# Designing a minibinder against a host attachment protein

Our target was the host attachment protein from Pseudomonadota.

Target sequence: MYHGKPIWVLAANAGFAKLWTAASPSADLEEFKVFENPEARLHERDLTSDLPGRAFDSAGEGRHAMEQQVSPKKEIAIRFAQEIARYLIKNRDAMEKLYVAAGPEFLGLLRQSLNGNWDDDRLVEFSKDYTGLDGRALRSRLPDYL

Starting binder sequence: MASAALRRRRRRLRRAERRLRSMSRRELERFYDQAYGAMRELGRAQARGEDIDEAEVDEILAMMVRIHDRRERVEARR

Backbone model:
Amino acid sequence: MYHGKPIWVLAANAGFAKLWTAASPSADLEEFKVFENPEARLHERDLTSDLPGRAFDSAGEGRHAMEQQVSPKKEIAIRFAQEIARYLIKNRDAMEKLYVAAGPEFLGLLRQSLNGNWDDDRLVEFSKDYTGLDGRALRSRLPDYL
Amino acid sequence: MASAALRRRRRRLRRAERRLRSMSRRELERFYDQAYGAMRELGRAQARGEDIDEAEVDEILAMMVRIHDRRERVEARR
Repeated sequence: MYHGKPIWVLAANAGFAKLWTAASPSADLEEFKVFENPEARLHERDLTSDLPGRAFDSAGEGRHAMEQQVSPKKEIAIRFAQEIARYLIKNRDAMEKLYVAAGPEFLGLLRQSLNGNWDDDRLVEFSKDYTGLDGRALRSRLPDYL
Repeated sequence: MASAALRRRRRRLRRAERRLRSMSRRELERFYDQAYGAMRELGRAQARGEDIDEAEVDEILAMMVRIHDRRERVEARR
């Protein structure tokens, strides 16, 4: 009989994240919480329409065209990573262990937002975006014993 | 908000929490299972698009930590 705390699993990217729990290291995953980043969708719309929403600059037109199409996508992703990290940090004592799966760039933002305060043997990282998987598929990508 | 069944379960958990220090190991295990069950039900409600109270989730998570800490102390007495 397992007597530890649940295992937490985060699957995340810059626009969407989902938290799962397992009651024990051998258990299936149960969906626990969803995070959404609607600003990531608005950024995609801006790129598609090529709107100059960040185009205003009194300095000159050349800087306007090229630099203002460089979206603050990184800032939007950083704020989202910080939101997720705050939730994880707030609930650190409720977890036996935390698995984090995200593509390399967003994983780096999450790591920065967690600020290295996590116990090395209590945090496991996968450099993969698993946000599209259901619980059974996600469970199969993780070790048999969590 | 969560279903009436979820609210009733939460009220029972709060009553049991007041007796935490007097619980046996088996009572602590059952209490923990009930708290985790409530957490799962709230998570499923959110997944269905129901409006849940995050303060309820926070209370249940804090309760689970306290039960676990008590369970560890009871086991350490052996």

The structures and binding effects here are model predictions, so experiments might tell a different story.

## Trial 1

We began in the binder's third helix with leucine 61 to methionine, which was predicted to compromise binding severely. Both side chains lay against the target's Trp8 and Phe32, but binder Val57 lost its contact with Phe32. Perhaps flexible methionine fitted this aromatic patch less well than a branched residue. We kept leucine.

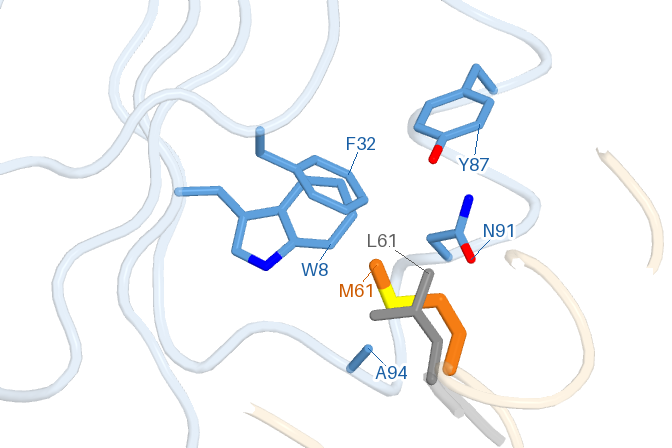
Leucine 61 to methionine, with the old side chain gray, the new one orange, and target residues including Trp8 and Phe32 blue. The close-ups each come from a single predicted structure, whose polar contacts are dashed; the text follows the consensus of the predictions, so the two can differ.

## Trial 2

The variant with glutamine 46 to phenylalanine and arginine 71 to leucine, set against the current lead, was a far weaker predicted binder. Position 46 traded the target's Lys33 for Glu31 and Val34, while position 71 let go of target His3. We could not separate the two effects, and neither mutation stayed.

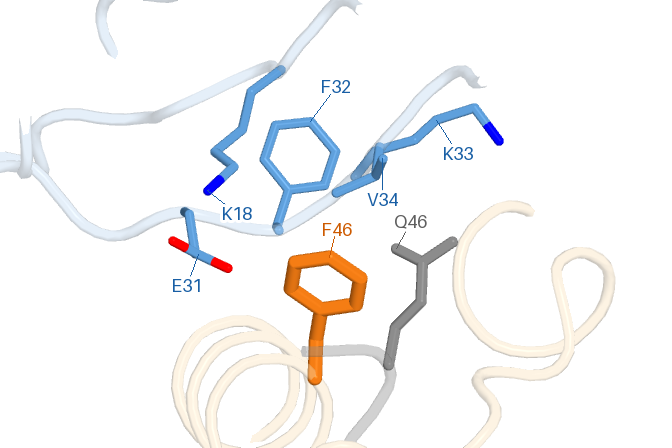
Glutamine 46 to phenylalanine, with target Glu31, Lys33 and Val34.

## Trial 3

With arginine 71 to proline, the modelled bond with the target was much weaker than in the current lead. Arginine's hydrogen bond to the backbone of target His3 disappeared, although new polar contacts formed elsewhere. Proline cannot donate a backbone hydrogen bond, so it may have disturbed the third helix. We dropped it.

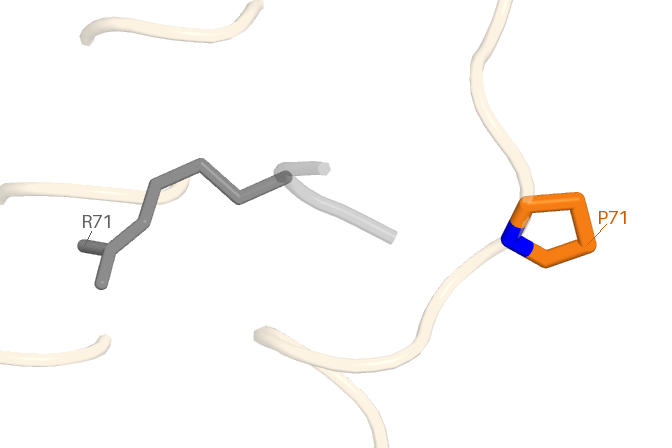
Arginine 71 to proline, with the old binder laid onto the new pose.

## Trial 4

For predicted binding, glutamate 29 to arginine was essentially inconsequential. This second-helix position exchanged contact with target His3 for neighbouring Met1, apparently tolerating the reversed charge. The current lead stood.

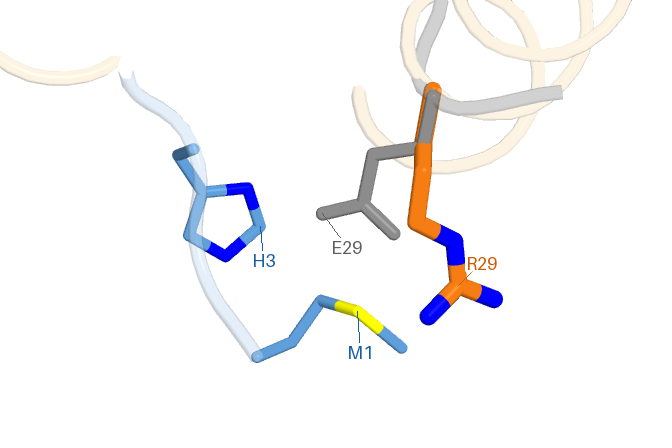
Glutamate 29 to arginine, with target Met1 and His3.

## Trial 5

Now four mutations came together: arginine 25 to leucine, alanine 47 to arginine, leucine 61 to isoleucine and glutamate 75 to leucine. Predicted engagement of the target intensified, and this became the current lead.

Where alanine had only grazed target Glu31, Arg47 lay against it, hydrogen-bonded to its backbone and formed a salt bridge with target Glu30. Ile61 kept the target's Phe32 and exchanged Trp8 for Asn91. Neither new leucine made a lasting contact. We could not credit any one mutation.

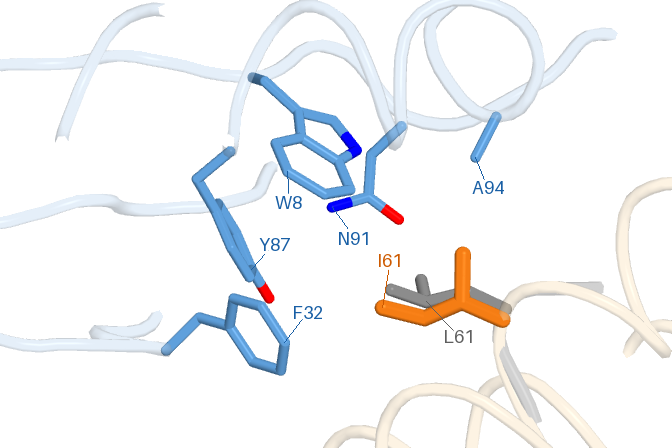
Leucine 61 to isoleucine, with target Trp8, Phe32 and Asn91.

## Trial 6

What if we combined glutamate 29 to serine, tyrosine 36 to phenylalanine, arginine 47 to glutamate and arginine 71 to lysine? Binding was predicted to suffer badly, and we kept none of them.

The variant could not be placed reliably on the target. Phenylalanine lacked the hydroxyl for tyrosine's hydrogen bond to target Thr21, and Glu47 might have repelled the target's Glu30 and Glu31, but neither idea was tested alone.

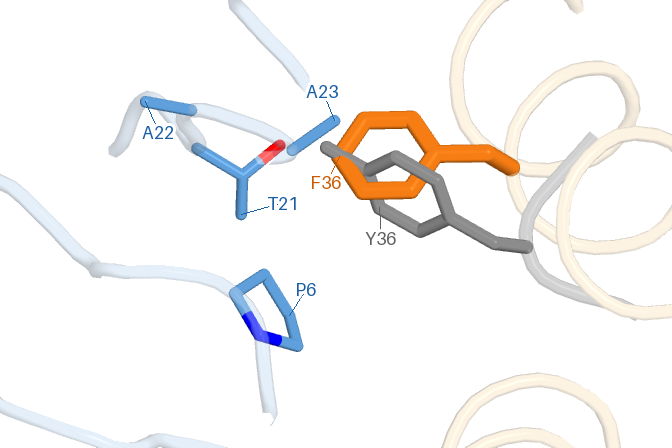
Tyrosine 36 to phenylalanine, with target Pro6, Thr21 and Ala23.

## Trial 7

The arginine 47 to glutamine variant was computed to bind about as well as the current lead. Glutamine preserved the contacts with target Glu31 but gave up the salt bridge to Glu30, suggesting that this bridge contributed little. Arginine stayed.

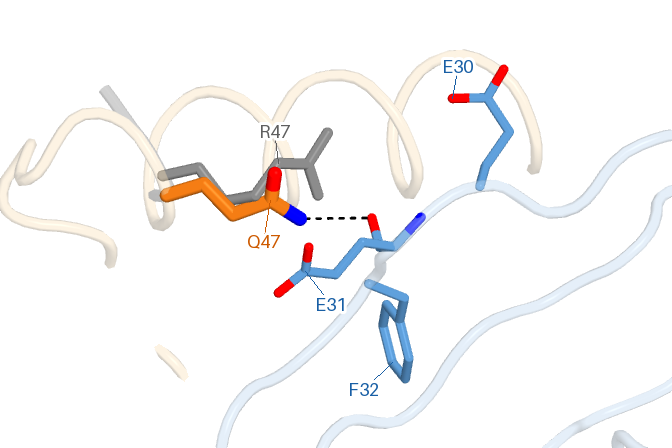
Arginine 47 to glutamine, with target Glu30, Glu31 and Phe32.

## Trial 8

In the glutamate 29 to lysine variant, predicted binding was far weaker than in the current lead. Glutamate had touched and hydrogen-bonded to target His3; with lysine, no dependable binding arrangement emerged. Remember that arginine was tolerated here in the starting design, so charge alone did not explain this. We retained glutamate.

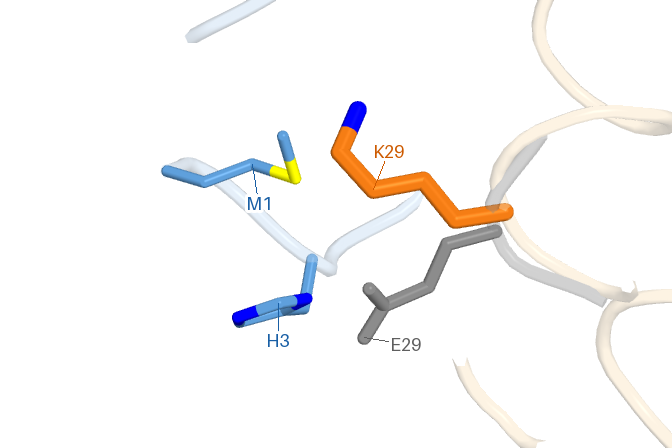
Glutamate 29 to lysine, laid onto the earlier design's pose, with target Met1 and His3.

## Trial 9

For modelled binding, arginine 40 to isoleucine was beneficial, and we carried it forward. This second-helix position lost a salt bridge to target Glu30 but still rested against that residue, while binder Tyr36 gained packing against target Thr21. With binder Arg44 and Arg47 nearby, a compact hydrophobic group may have been worth more than another positive charge.

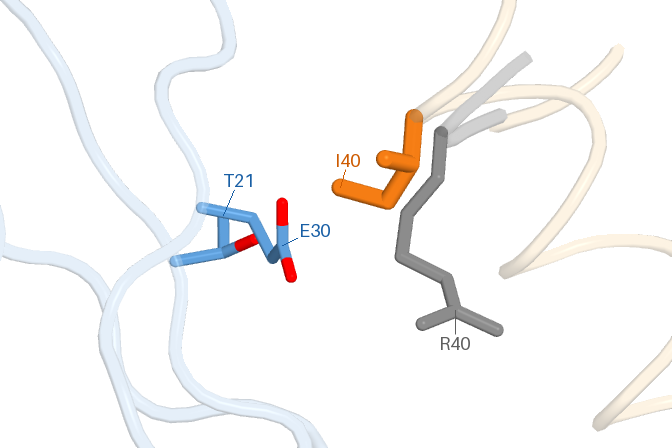
Arginine 40 to isoleucine, with target Thr21 and Glu30.

## Trial 10

With isoleucine 61 to tyrosine, predicted engagement waned sharply. Isoleucine had nestled against the target's Phe32 and Asn91, whereas the variant found no convincing placement. The large ring was plausibly too bulky for that space, and isoleucine remained.

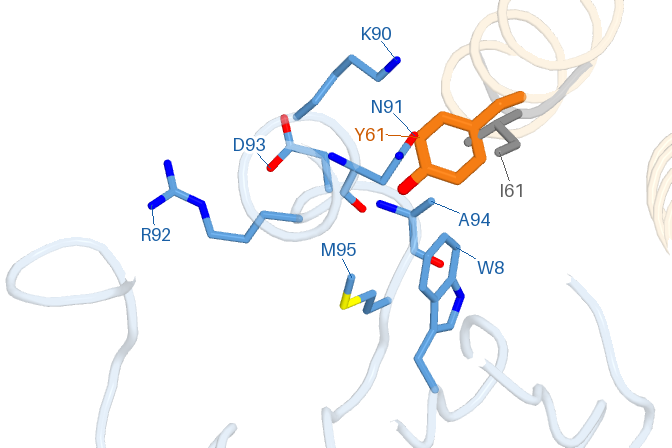
Isoleucine 61 to tyrosine, laid onto the earlier design's pose, with target Trp8, Asn91 and Ala94.

## Trial 11

Next came tyrosine 36 to alanine, glutamate 54 to glutamine, valine 57 to isoleucine and isoleucine 61 to leucine. Together they were expected to impair binding greatly, and were discarded.

No trustworthy complex emerged. Alanine removed the ring that had covered the target's Pro6, Thr21 and Ala23, and glutamine removed the charge paired with target Lys33. The other two mutations reshaped side chains facing target Phe32. Any of these could have contributed.

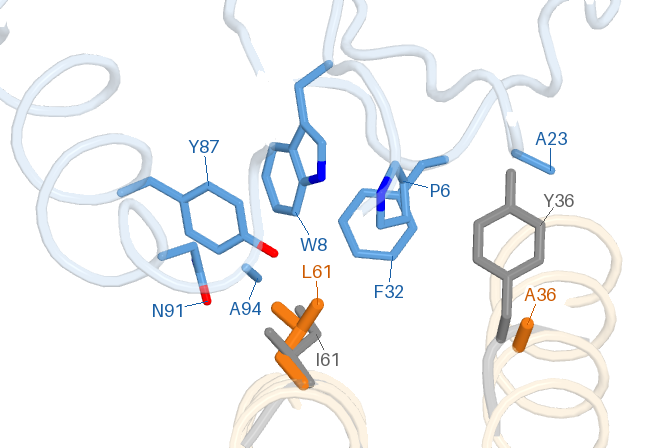
Tyrosine 36 to alanine and isoleucine 61 to leucine, laid onto the earlier design's pose, with target Pro6, Trp8, Ala23 and Phe32.

## Trial 12

The tyrosine 32 to alanine variant was a stronger predicted binder than the current lead, and replaced it. Yet this second-helix position lost its contact with target Pro6, and binder Arg71 lost its hydrogen bond to the backbone of target His3. The contacts did not explain the gain.

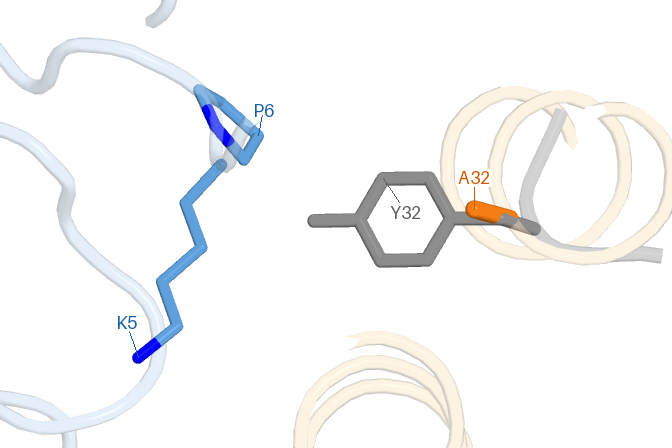
Tyrosine 32 to alanine, with target Lys5 and Pro6.

## Trial 13

With arginine 44 to glutamate, the computed bond with the target was much weaker than in the current lead. A salt bridge to target Glu30 gave way to two neighbouring negative charges, and the binder shifted on the target. Repulsion was the natural reading, and we kept arginine.

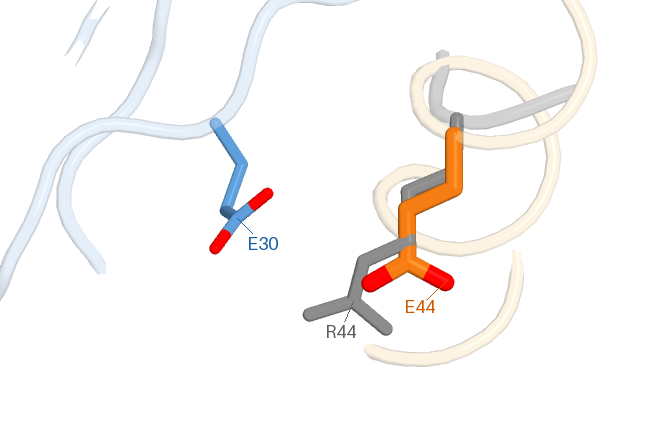
Arginine 44 to glutamate, with target Glu30 and the old binder laid onto the new pose.

## Trial 14

For predicted binding, arginine 47 to alanine together with arginine 71 to leucine made little difference. Position 47 lost its hold on the target's Glu31 and Phe32, and Leu71 only brushed target His3. Binder Glu29 and His68 gained hydrogen bonds to His3, and Ile40 reached target Phe32, perhaps compensating. The current lead was unchanged.

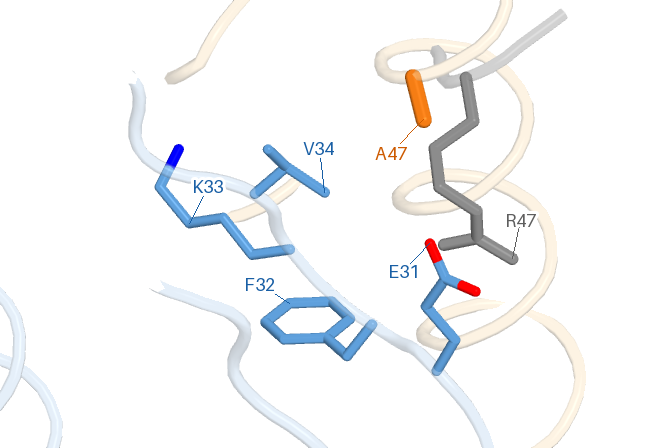
Arginine 47 to alanine, with target Glu31 and Phe32.

## Trial 15

Here we had glycine 43 to valine, arginine 47 to tyrosine, valine 57 to leucine and aspartate 58 to lysine. Modelled engagement fell steeply, and none went forward.

Without a reliable structure, we could only speculate. Larger residues at 43 and 57 might have crowded target Phe32, while Lys58 put a positive charge where aspartate had paired with target Lys90.

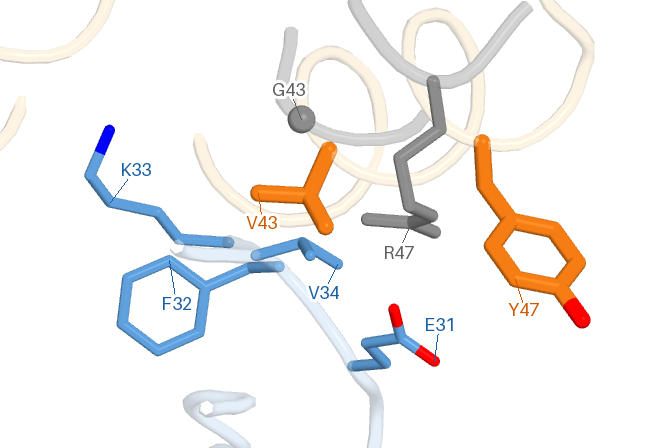
Arginine 47 to tyrosine and glycine 43 to valine, with target Glu31, Phe32 and Lys33.

## Trial 16

And if we changed aspartate 58 to glutamate? Binding was predicted to be virtually untouched. Both acids formed a salt bridge with target Lys90, so side-chain length seemed to matter little. Aspartate stayed.

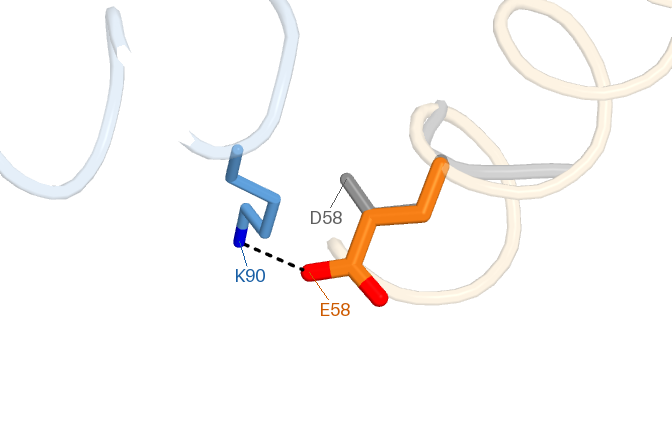
Aspartate 58 to glutamate, with target Lys90.

## Trial 17

The variant with arginine 70 to glutamine and arginine 71 to isoleucine was predicted to bind more strongly than the current lead, and took its place.

Position 70 had no lasting target contact before or after, while Ile71 still leaned on target His3. That histidine gained packing from binder Leu25 and hydrogen bonds from Glu29 and His68, although His68 stopped packing against target Gly4. A closer fit around His3 may have helped, but we could not assign it to either mutation.

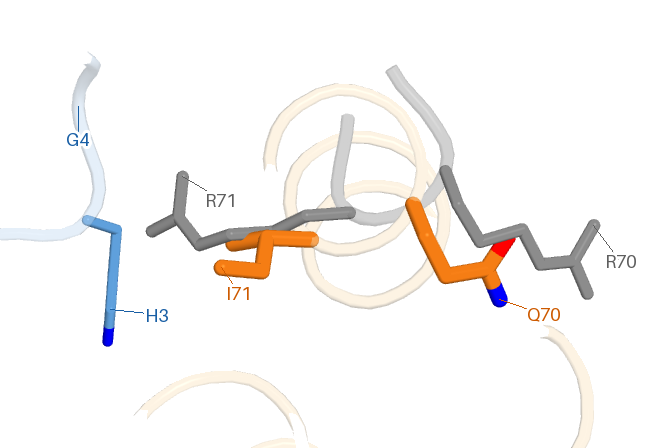
Arginine 71 to isoleucine and arginine 70 to glutamine, with target His3 and Gly4.

## Trial 18

In the glutamate 54 to arginine variant, modelled binding was weaker than in the current lead. This third-helix position lost its salt bridge to target Lys33 and brought a positive charge near target Lys90. Both probably counted against it, and we kept glutamate.

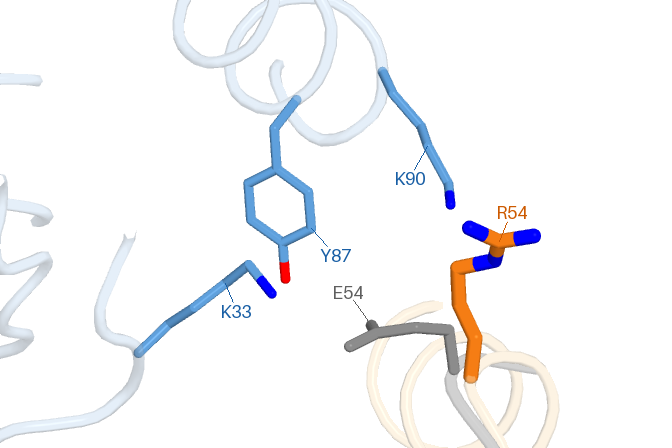
Glutamate 54 to arginine, with target Lys33, Tyr87 and Lys90.

## Trial 19

For computed binding, arginine 47 to lysine was roughly neutral. Lysine preserved the salt bridge to target Glu31, but lost the hydrogen bond to the backbone of target Phe32 and approached the target's positive Lys18. Binder Ile40 gained contact with Phe32, possibly offsetting this. Arginine remained.

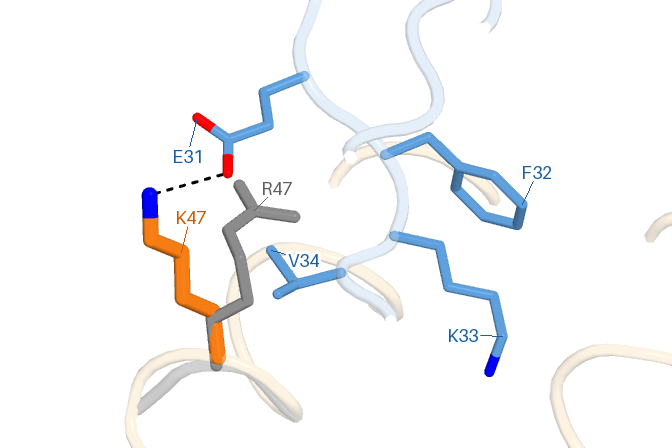
Arginine 47 to lysine, with target Glu31, Phe32 and Lys33.

## What this target wants from a binder

Our best design came from trial 17, and its predicted binding was far better than the starting design's. It had acquired Leu25, Ala32, Ile40, Arg47, Ile61, Gln70, Ile71 and Leu75.

Final binder sequence: MASAALRRRRRRLRRAERRLRSMSLRELERFADQAYGAMIELGRAQRRGEDIDEAEVDEIIAMMVRIHDQIERVLARR

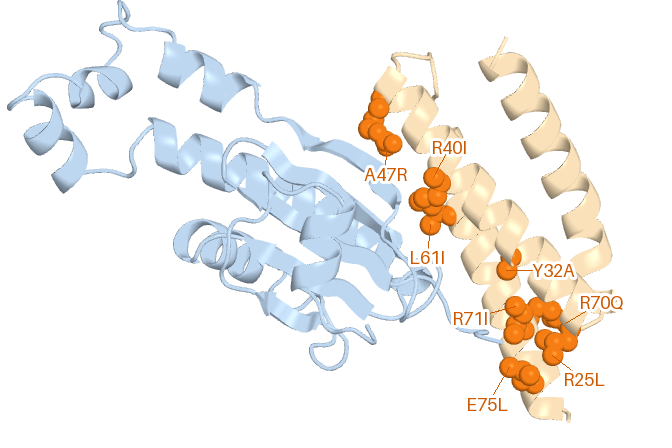
The final complex, with the target pale blue, the binder pale orange and side chains that differ from the start as orange spheres.

So what did the predictions favor? At the centre, they favored moderately sized hydrophobic side chains, with binder Met39, Val57 and Ile61 against target Phe32. Position 61 accommodated leucine or isoleucine, but methionine and tyrosine fared badly. Binder Tyr36 covered the target's Pro6, Thr21 and Ala23, although it was never mutated alone. Nearby, isoleucine beat arginine at binder position 40, and alanine beat tyrosine at 32.

Around that centre, they favored complementary charges: binder Arg44 opposite target Glu30, and acids at binder positions 54 and 58 opposite the target's Lys33 and Lys90. Position 47 was more forgiving, accepting glutamine or lysine. At the target's N-terminus, the best design surrounded His3 with Leu25, Ile71 and Leu75, plus hydrogen bonds from Glu29 and His68.

Finally, the predictions argued against reversing the binder's charge at 44 or 54, placing lysine at 29, or putting proline into the helix at 71.